Interviewer: A leucine in a loop just past the target's helix lies against the antibody's heavy chain. The target is a bacterial DUF1659 domain-containing protein: MAIVVTVPRDSALQLRLVVGTNPDTGAPIINSKTFNKIKSTAIEQDAYDVATALTGLQKYTVDEVRFGKESVLTE

The starting binder is an antibody Fv: VH: QVQLVQSGAEVKKPGSSVKVSCKASGGSDIPFGFSWVRQAPGQGLEWMGGIILITDEGNYAQKFQGRVTITADESSAYMELSSLRSEDTAVYYCATLTFDSDGPRKNYWGQGTLVTVSS VL: DIQMTQSPSTLSASVGDRVTITCRASQNINNYLAWYQQKPGKAPNLLIYKASTLHTGVPSRFSGSGSGTEFTLTISSLQPDDLATYYCQQFYNGITFGQGTKVEVK

Folding the sequences together gives this model.
Amino acid sequence: MAIVVTVPRDSALQLRLVVGTNPDTGAPIINSKTFNKIKSTAIEQDAYDVATALTGLQKYTVDEVRFGKESVLTE
Amino acid sequence: QVQLVQSGAEVKKPGSSVKVSCKASGGSDIPFGFSWVRQAPGQGLEWMGGIILITDEGNYAQKFQGRVTITADESSAYMELSSLRSEDTAVYYCATLTFDSDGPRKNYWGQGTLVTVSS
Amino acid sequence: DIQMTQSPSTLSASVGDRVTITCRASQNINNYLAWYQQKPGKAPNLLIYKASTLHTGVPSRFSGSGSGTEFTLTISSLQPDDLATYYCQQFYNGITFGQGTKVEVK
């Protein structure tokens, strides 16, 4: 029985920005901005600290910060 | 490591515009955003505005709204200040945030660009 | 814009002294405050991030505290290399610097 080997790929940091409010529903209108090519060794705390530091450089409220990791599964 | 290299010093007349460039180079770090900060002779630091790399629009300090435009591409940022006055004489710094596997959040500053406004 | 007020503007101290610099925000900024050190002719260097997190490579004699509207930078035992101007900076909404505190030798 083969043992799975995990090969990490680049991670992604996404800011979900509130760019408006839907006038019919009151729900926030979200525009997502994604920074790709983050080294797979990056940890979530460091990614969040960068996202926090970026908040002041742009004018929208940040709804949430997402950090995406991806791996190739092989043998 | 990332190095921020700014364009050279400029001498400008009142009423004109200046555009200062800032290029990130070296290492594998990718800038996430740029900030522009100026410092008049003998004075403190003053934030002018910033931009995250993938937006169409900068965020500007109220004092500079309407006179400053900040743009960026993958490795460079540009700051244009219009309707120059003598009190705009200052050293203009760019600063950027990068993300690298060698450590947490990195904060780099350019060497500064002296802009002198004189009649 | 959020106003940041530093005190004192200038501080004279001897090597070995405990130095305290205060920064006040015009509104709640949570812990979204950084401290920078600037020596003449140089760009600023980050010392403290998110009010109390020491930046990589910064000596442990530097510490930061506070949240909300009141923040403090402390140097536990002043060294000759610490003679500089110090700035607080909020990054909660836009970016604003304090006016700076120049630390001089007594």

Designer: That leucine is target L57. Numbering runs sequentially along each chain, with HC and LC marking the binder's heavy and light chains. Every structure and outcome here is computed, with nothing measured in a lab.

Interviewer: Take HC G103→K with LC F91→Y. The glycine grazes target D46, and the phenylalanine rests on target T52 and A53. Does binding improve?

Designer: Yes, predicted binding goes up, making this the current lead. LC Y91 keeps both contacts, HC K103 finds no steady partner, and HC D100 now meets target K39. Neither change can be credited alone.

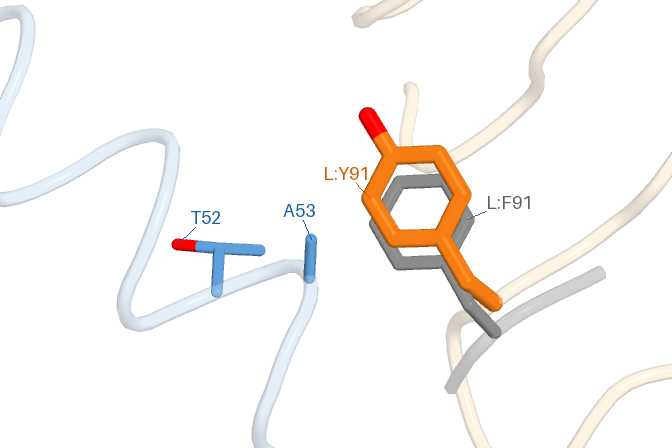
LC F91→Y beside target T52 and A53, with the old side chain gray, the new one orange and target residues blue. Throughout, dashed lines are the polar contacts of just the one model drawn; the description keeps to bonds found in a majority of the models.

Interviewer: What is expected of HC D102→N, where the aspartate has no steady target contact?

Designer: It is likely comparable to the current lead, which stays. The asparagine also lacks a partner, so the charge probably matters little. LC Y49 loses touch with target D49.

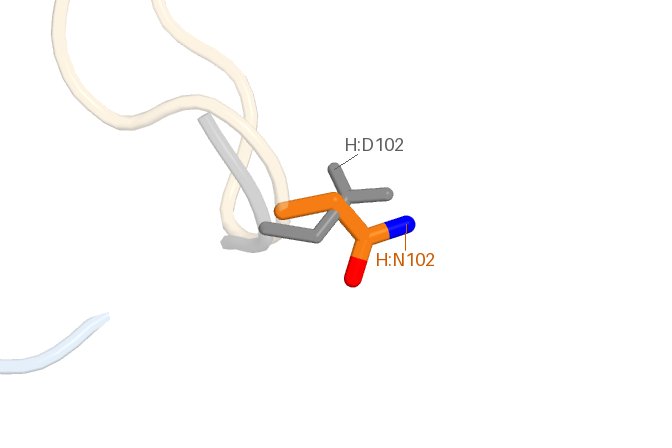
HC D102→N, with no target residue near enough to draw.

Interviewer: Next are HC F34→Y, G50→S and S101→P. The first two positions graze target L57. The serine lies against target K39, T41 and A42, hydrogen-bonding to T41. Does this candidate attach better?

Designer: No, it is predicted to attach less well. HC Y34 has no steady contact, and HC P101 loses target T41. HC S50 presses on target L57, whose backbone hydrogen bond with HC I51 disappears. Crowding there or the missing hydroxyl at HC 101 could be responsible.

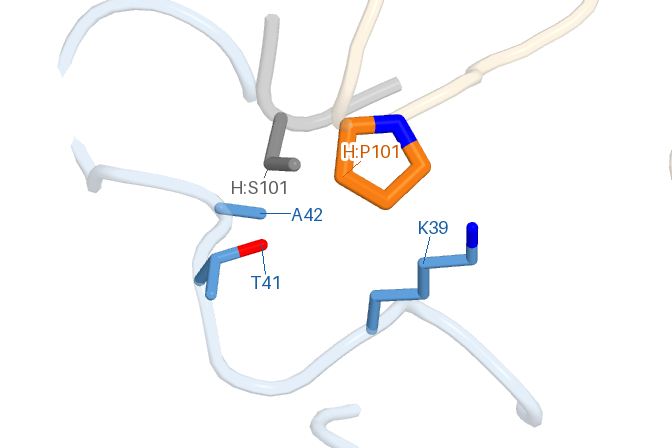
HC S101→P beside target K39, T41 and A42.

Interviewer: How would binding shift with HC G33→A, G50→E and E57→A? Both glycines brush target L57, the first also L54. The glutamate forms a salt bridge with target K59 and a hydrogen bond with Y60.

Designer: It would likely weaken sharply. No reliable binding arrangement emerges, so I can only infer that side chains replacing the glycines crowd the target's leucines, perhaps compounded by the lost salt bridge.

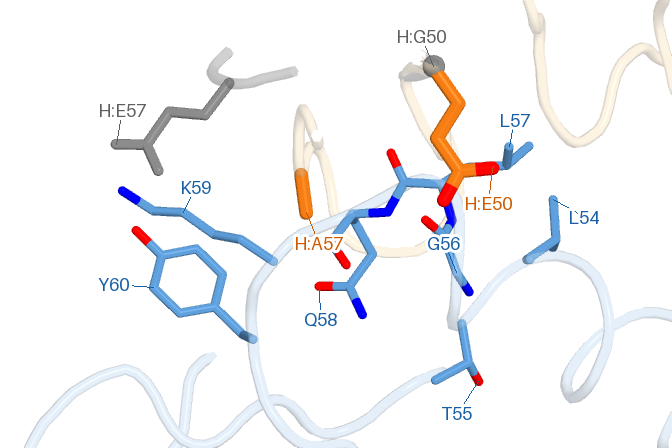
HC E57→A and G50→E, overlaid on the earlier pose, beside target L54 through Y60.

Interviewer: Does HC G50→F alone, at that glycine bordering target L57, help binding?

Designer: No, predicted binding is far worse, with no dependable pose. This isolates the position. A ring might seem a good partner for leucine, but glycine probably supplies room that the target's loop needs.

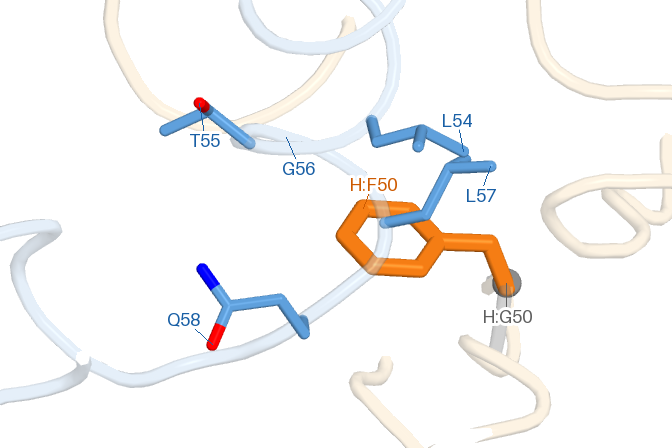
HC G50→F, overlaid on the earlier pose, beside target L54 through Q58.

Interviewer: Give me the outlook for HC I52→L with N59→Y. The isoleucine contacts target F35, L54, L57 and Q58. The asparagine hydrogen-bonds to the target G56 backbone and touches Q58 and K59.

Designer: Binding is likely impaired. HC L52 loses target F35, and HC Y59 gains target L57 but drops the hydrogen bond. Backbone bonds from HC I51 and I54 also go. Isoleucine's branching and asparagine's amide may each fit better here.

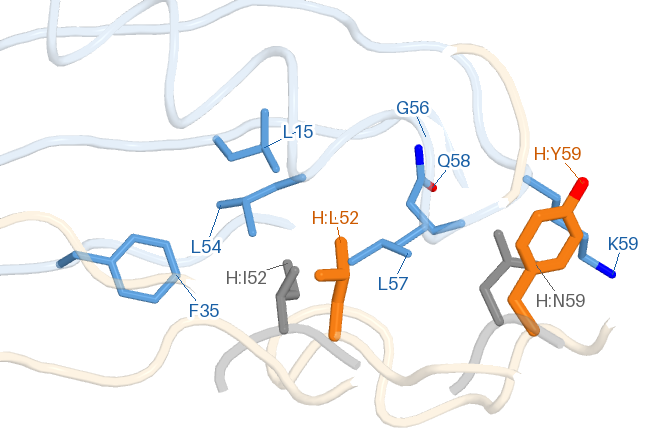
HC I52→L and N59→Y beside target L15, F35, L54 and G56 through K59.

Interviewer: Consider HC F32→L, T55→F and F99→L. HC F32 touches target L13, F35, I38, V50 and L54, and HC T55 touches target K33. HC F99 covers target I38, A42, D46, A47 and V50. Is attachment better?

Designer: Yes, it is modelled to attach better and becomes the current lead. HC L99 keeps the ring's partners, while HC L32 retains just target F35 and L54. HC F55 spreads across target L15, L17, K33 and Q58. That added hydrophobic coverage may outweigh the hydrogen bonds lost elsewhere, though no change is isolated.

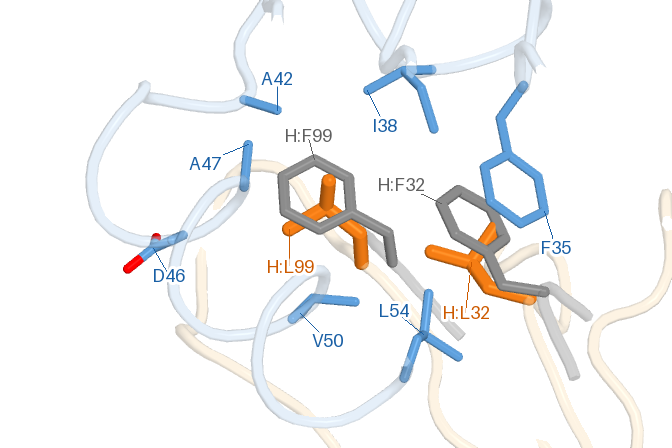
HC F99→L and F32→L beside target F35, I38, A42, D46, A47, V50 and L54.

Interviewer: What would HC I54→V with S101→D do? The isoleucine lies along target K33, T34 and F35, and the serine hydrogen-bonds to target T41.

Designer: Binding would probably not shift, so the lead stands. Valine gives up only target T34, and aspartate preserves the hydrogen bond. Both seem to cover the essential roles.

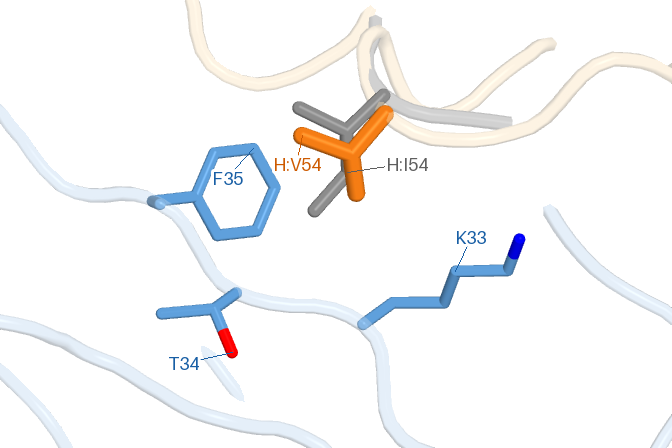
HC I54→V beside target K33, T34 and F35.

Interviewer: Is binding better with HC G33→N and S101→M? That glycine skims target L54 and L57, and the serine bonds to target T41.

Designer: No, it is predicted to bind far worse, without a trustworthy pose. Asparagine may crowd the leucines, and methionine cannot replace serine's hydroxyl. Either could be the cause.

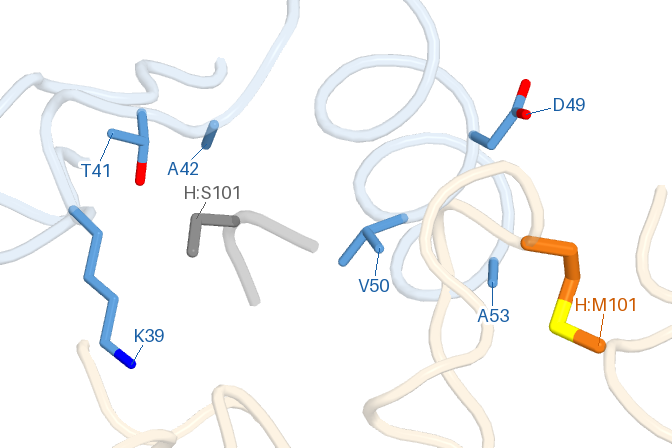
HC S101→M, overlaid on the earlier pose, with target K39, T41, A42, D49, V50 and A53.

Interviewer: What is the forecast for HC D102→N on the current lead? The aspartate still has no steady partner.

Designer: It is likely comparable and is not kept. Asparagine again makes no lasting contact, suggesting this position contributes little directly.

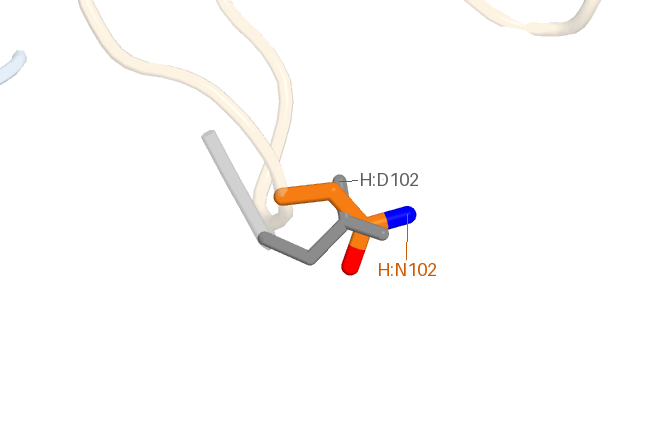
HC D102→N, with no target residue within drawing range.

Interviewer: Now take HC S35→L, HC E57→M and LC Y91→H. The serine grazes target L57, the glutamate pairs with target K59, and the tyrosine rests on target T52 and A53. Does it attach better?

Designer: No, predicted attachment is about as before, and the lead holds. HC L35 still only grazes the leucine, and HC M57 loses the salt bridge. LC H91 keeps target A53 and trades T52 for a backbone hydrogen bond with G56. The bridge may be dispensable, or the gains may offset it.

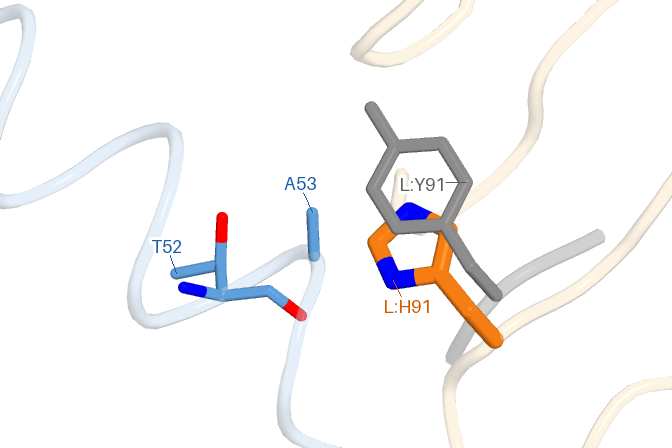
LC Y91→H beside target T52 and A53.

Interviewer: How would binding respond to HC I52→D with N59→Q? The isoleucine sits against target F35, L54, L57 and Q58. The asparagine touches target L57 and bonds to the G56 and Q58 backbone.

Designer: It would likely weaken greatly. HC D52 loses target F35 and only brushes the rest, while HC Q59 swaps the old bonds for a backbone bond with target L57. A charge in this oily patch is probably costly, although the longer amide may share the blame.

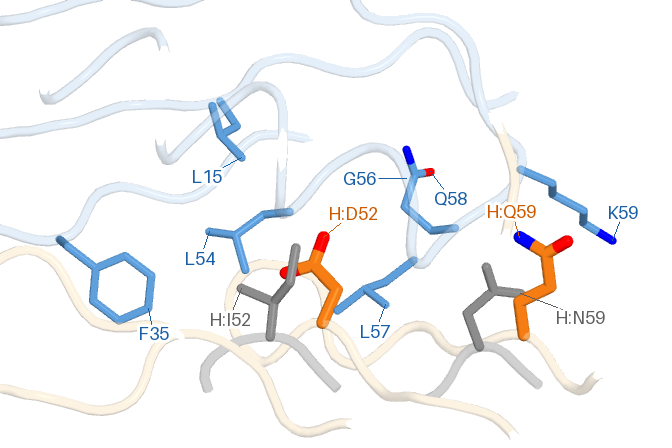
HC N59→Q and I52→D beside target L15, F35, L54 and G56 through K59.

Interviewer: Does HC K103→V improve binding? The lysine only skims target D46.

Designer: No, computed binding stays about the same, so lysine remains. Valine has no steady contact, which suggests the positive charge does little here.

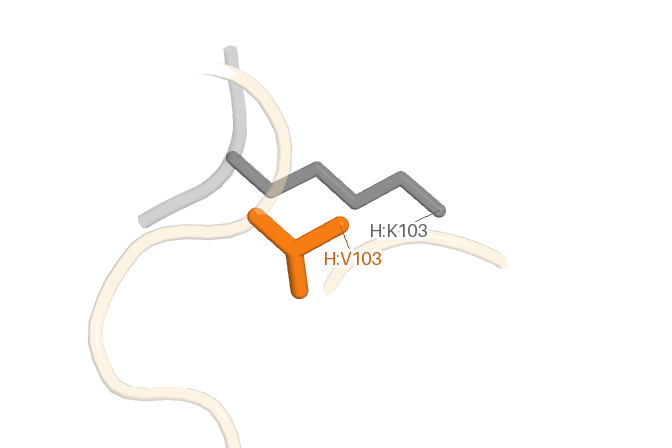
HC K103→V, with no target residue close enough to show.

Interviewer: What should we expect from HC G50→N with L97→F? The glycine borders target L57, and the leucine sits on target A53 and L54.

Designer: Binding is likely severely impaired, and no convincing pose appears. Filling the space at HC 50 could explain that, so the phenylalanine's own effect is unknown.

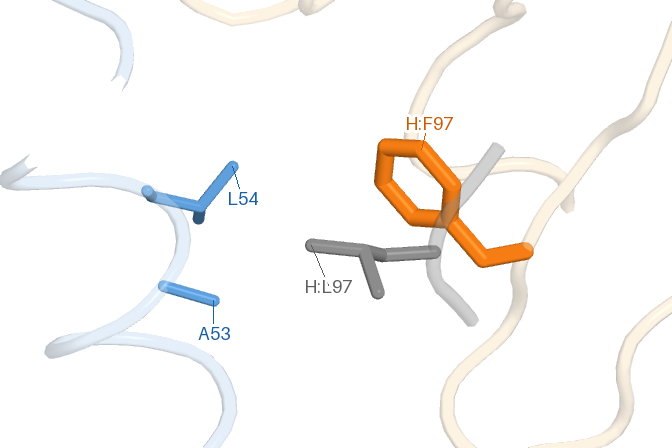
HC L97→F, overlaid on the earlier pose, beside target A53 and L54.

Interviewer: Next come HC S28→D, L99→V and D100→E. The serine hydrogen-bonds to target K39, and the aspartate forms a salt bridge with it. The leucine covers target I38, A42, D46, A47 and V50. Is attachment better?

Designer: No, it is expected to attach less well. HC D28 gains a salt bridge to target K39, but HC E100 loses its own. HC V99 reaches only target I38 and V50, so it may be too short for this hollow.

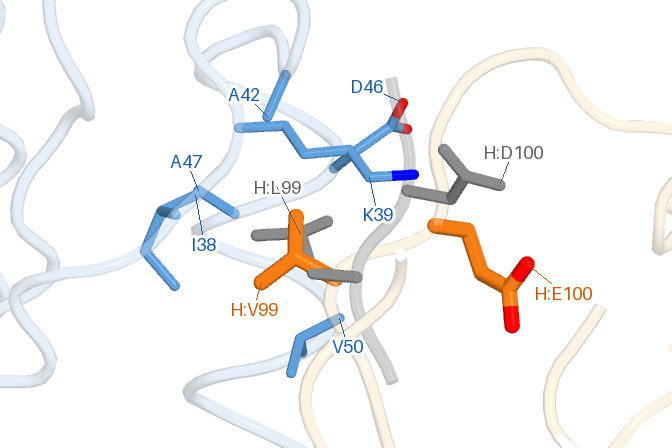
HC L99→V and D100→E beside target I38, K39, A42, D46, A47 and V50.

Interviewer: How would binding shift with HC L53→V, where the leucine has no steady target contact?

Designer: It would probably strengthen, giving a new current lead. Valine has no steady contact either, so contacts don't explain the gain. It might help shape the loop carrying HC I52, I54 and F55.

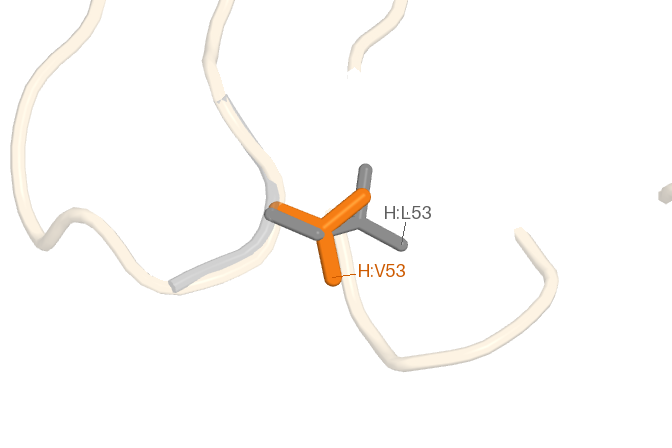
HC L53→V, with no target residue near enough to appear.

Interviewer: Do HC E57→L, HC R105→S and LC Y32→G improve binding? The glutamate now only grazes target K59. The arginine lies on target V50 and A53, and the tyrosine on target T52.

Designer: No, predicted binding is far worse. HC L57 does contact target K59, but HC S105 keeps only target V50, and both LC G32 and LC Y91 lose target T52. Uncovering the helix is a plausible cause, though the changes are not separated.

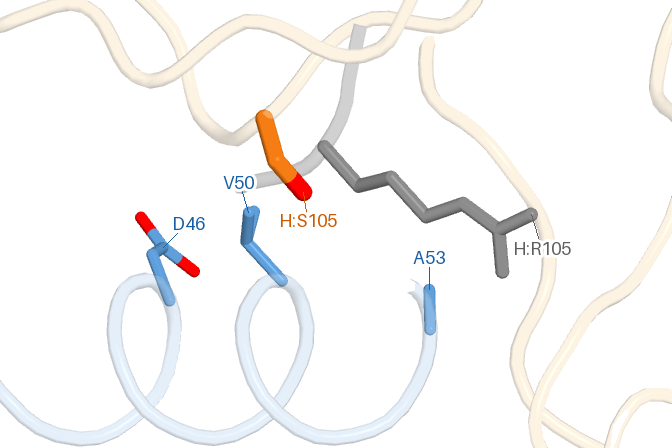
HC R105→S with target D46, V50 and A53.

Interviewer: Which candidate is best overall?

Designer: The one carrying HC F32→L, L53→V, T55→F, F99→L and G103→K, plus LC F91→Y. It is predicted to bind far better than the start, with a confidently modelled interface: VH: QVQLVQSGAEVKKPGSSVKVSCKASGGSDIPLGFSWVRQAPGQGLEWMGGIIVIFDEGNYAQKFQGRVTITADESSAYMELSSLRSEDTAVYYCATLTLDSDKPRKNYWGQGTLVTVSS VL: DIQMTQSPSTLSASVGDRVTITCRASQNINNYLAWYQQKPGKAPNLLIYKASTLHTGVPSRFSGSGSGTEFTLTISSLQPDDLATYYCQQYYNGITFGQGTKVEVK

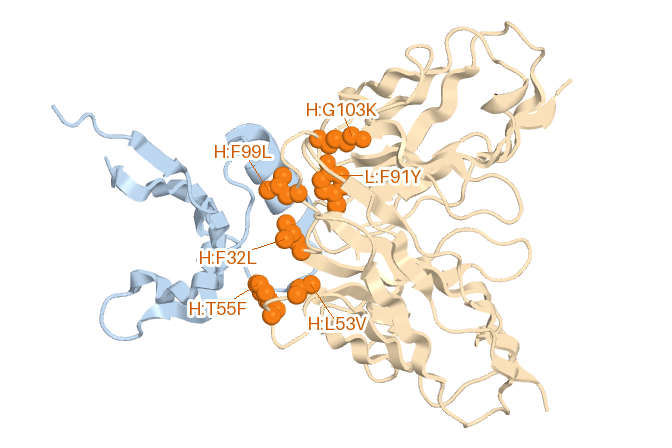
The final complex, with the target pale blue, the binder pale orange and side chains differing from the start as orange spheres.

Interviewer: What does this target want from a binder?

Designer: The predictions favor a hydrophobic center. HC L32, I52 and L97 together cover target F35, L54 and L57, and HC L99 reaches between target I38 and the helix. Along the strands, they favor isoleucine or valine at HC 54 and, as part of a combined change, phenylalanine at HC 55.

Around that center, they favor short polar partners: HC N59 for the target backbone at G56 and Q58, HC D100 and S28 for target K39, and serine or aspartate at HC 101 for target T41. Longer side chains cover the helix, with HC R105, LC Y32 and LC Y91 over target V50, T52 and A53, and LC K50 pairing with target D49.

Above all, the predictions favor keeping glycine at HC 50, leaving room for target L57. On evidence from combined changes only, they also argue against enlarging HC G33, putting a charge at HC 52, shortening HC L99 or trimming the side chains over the helix.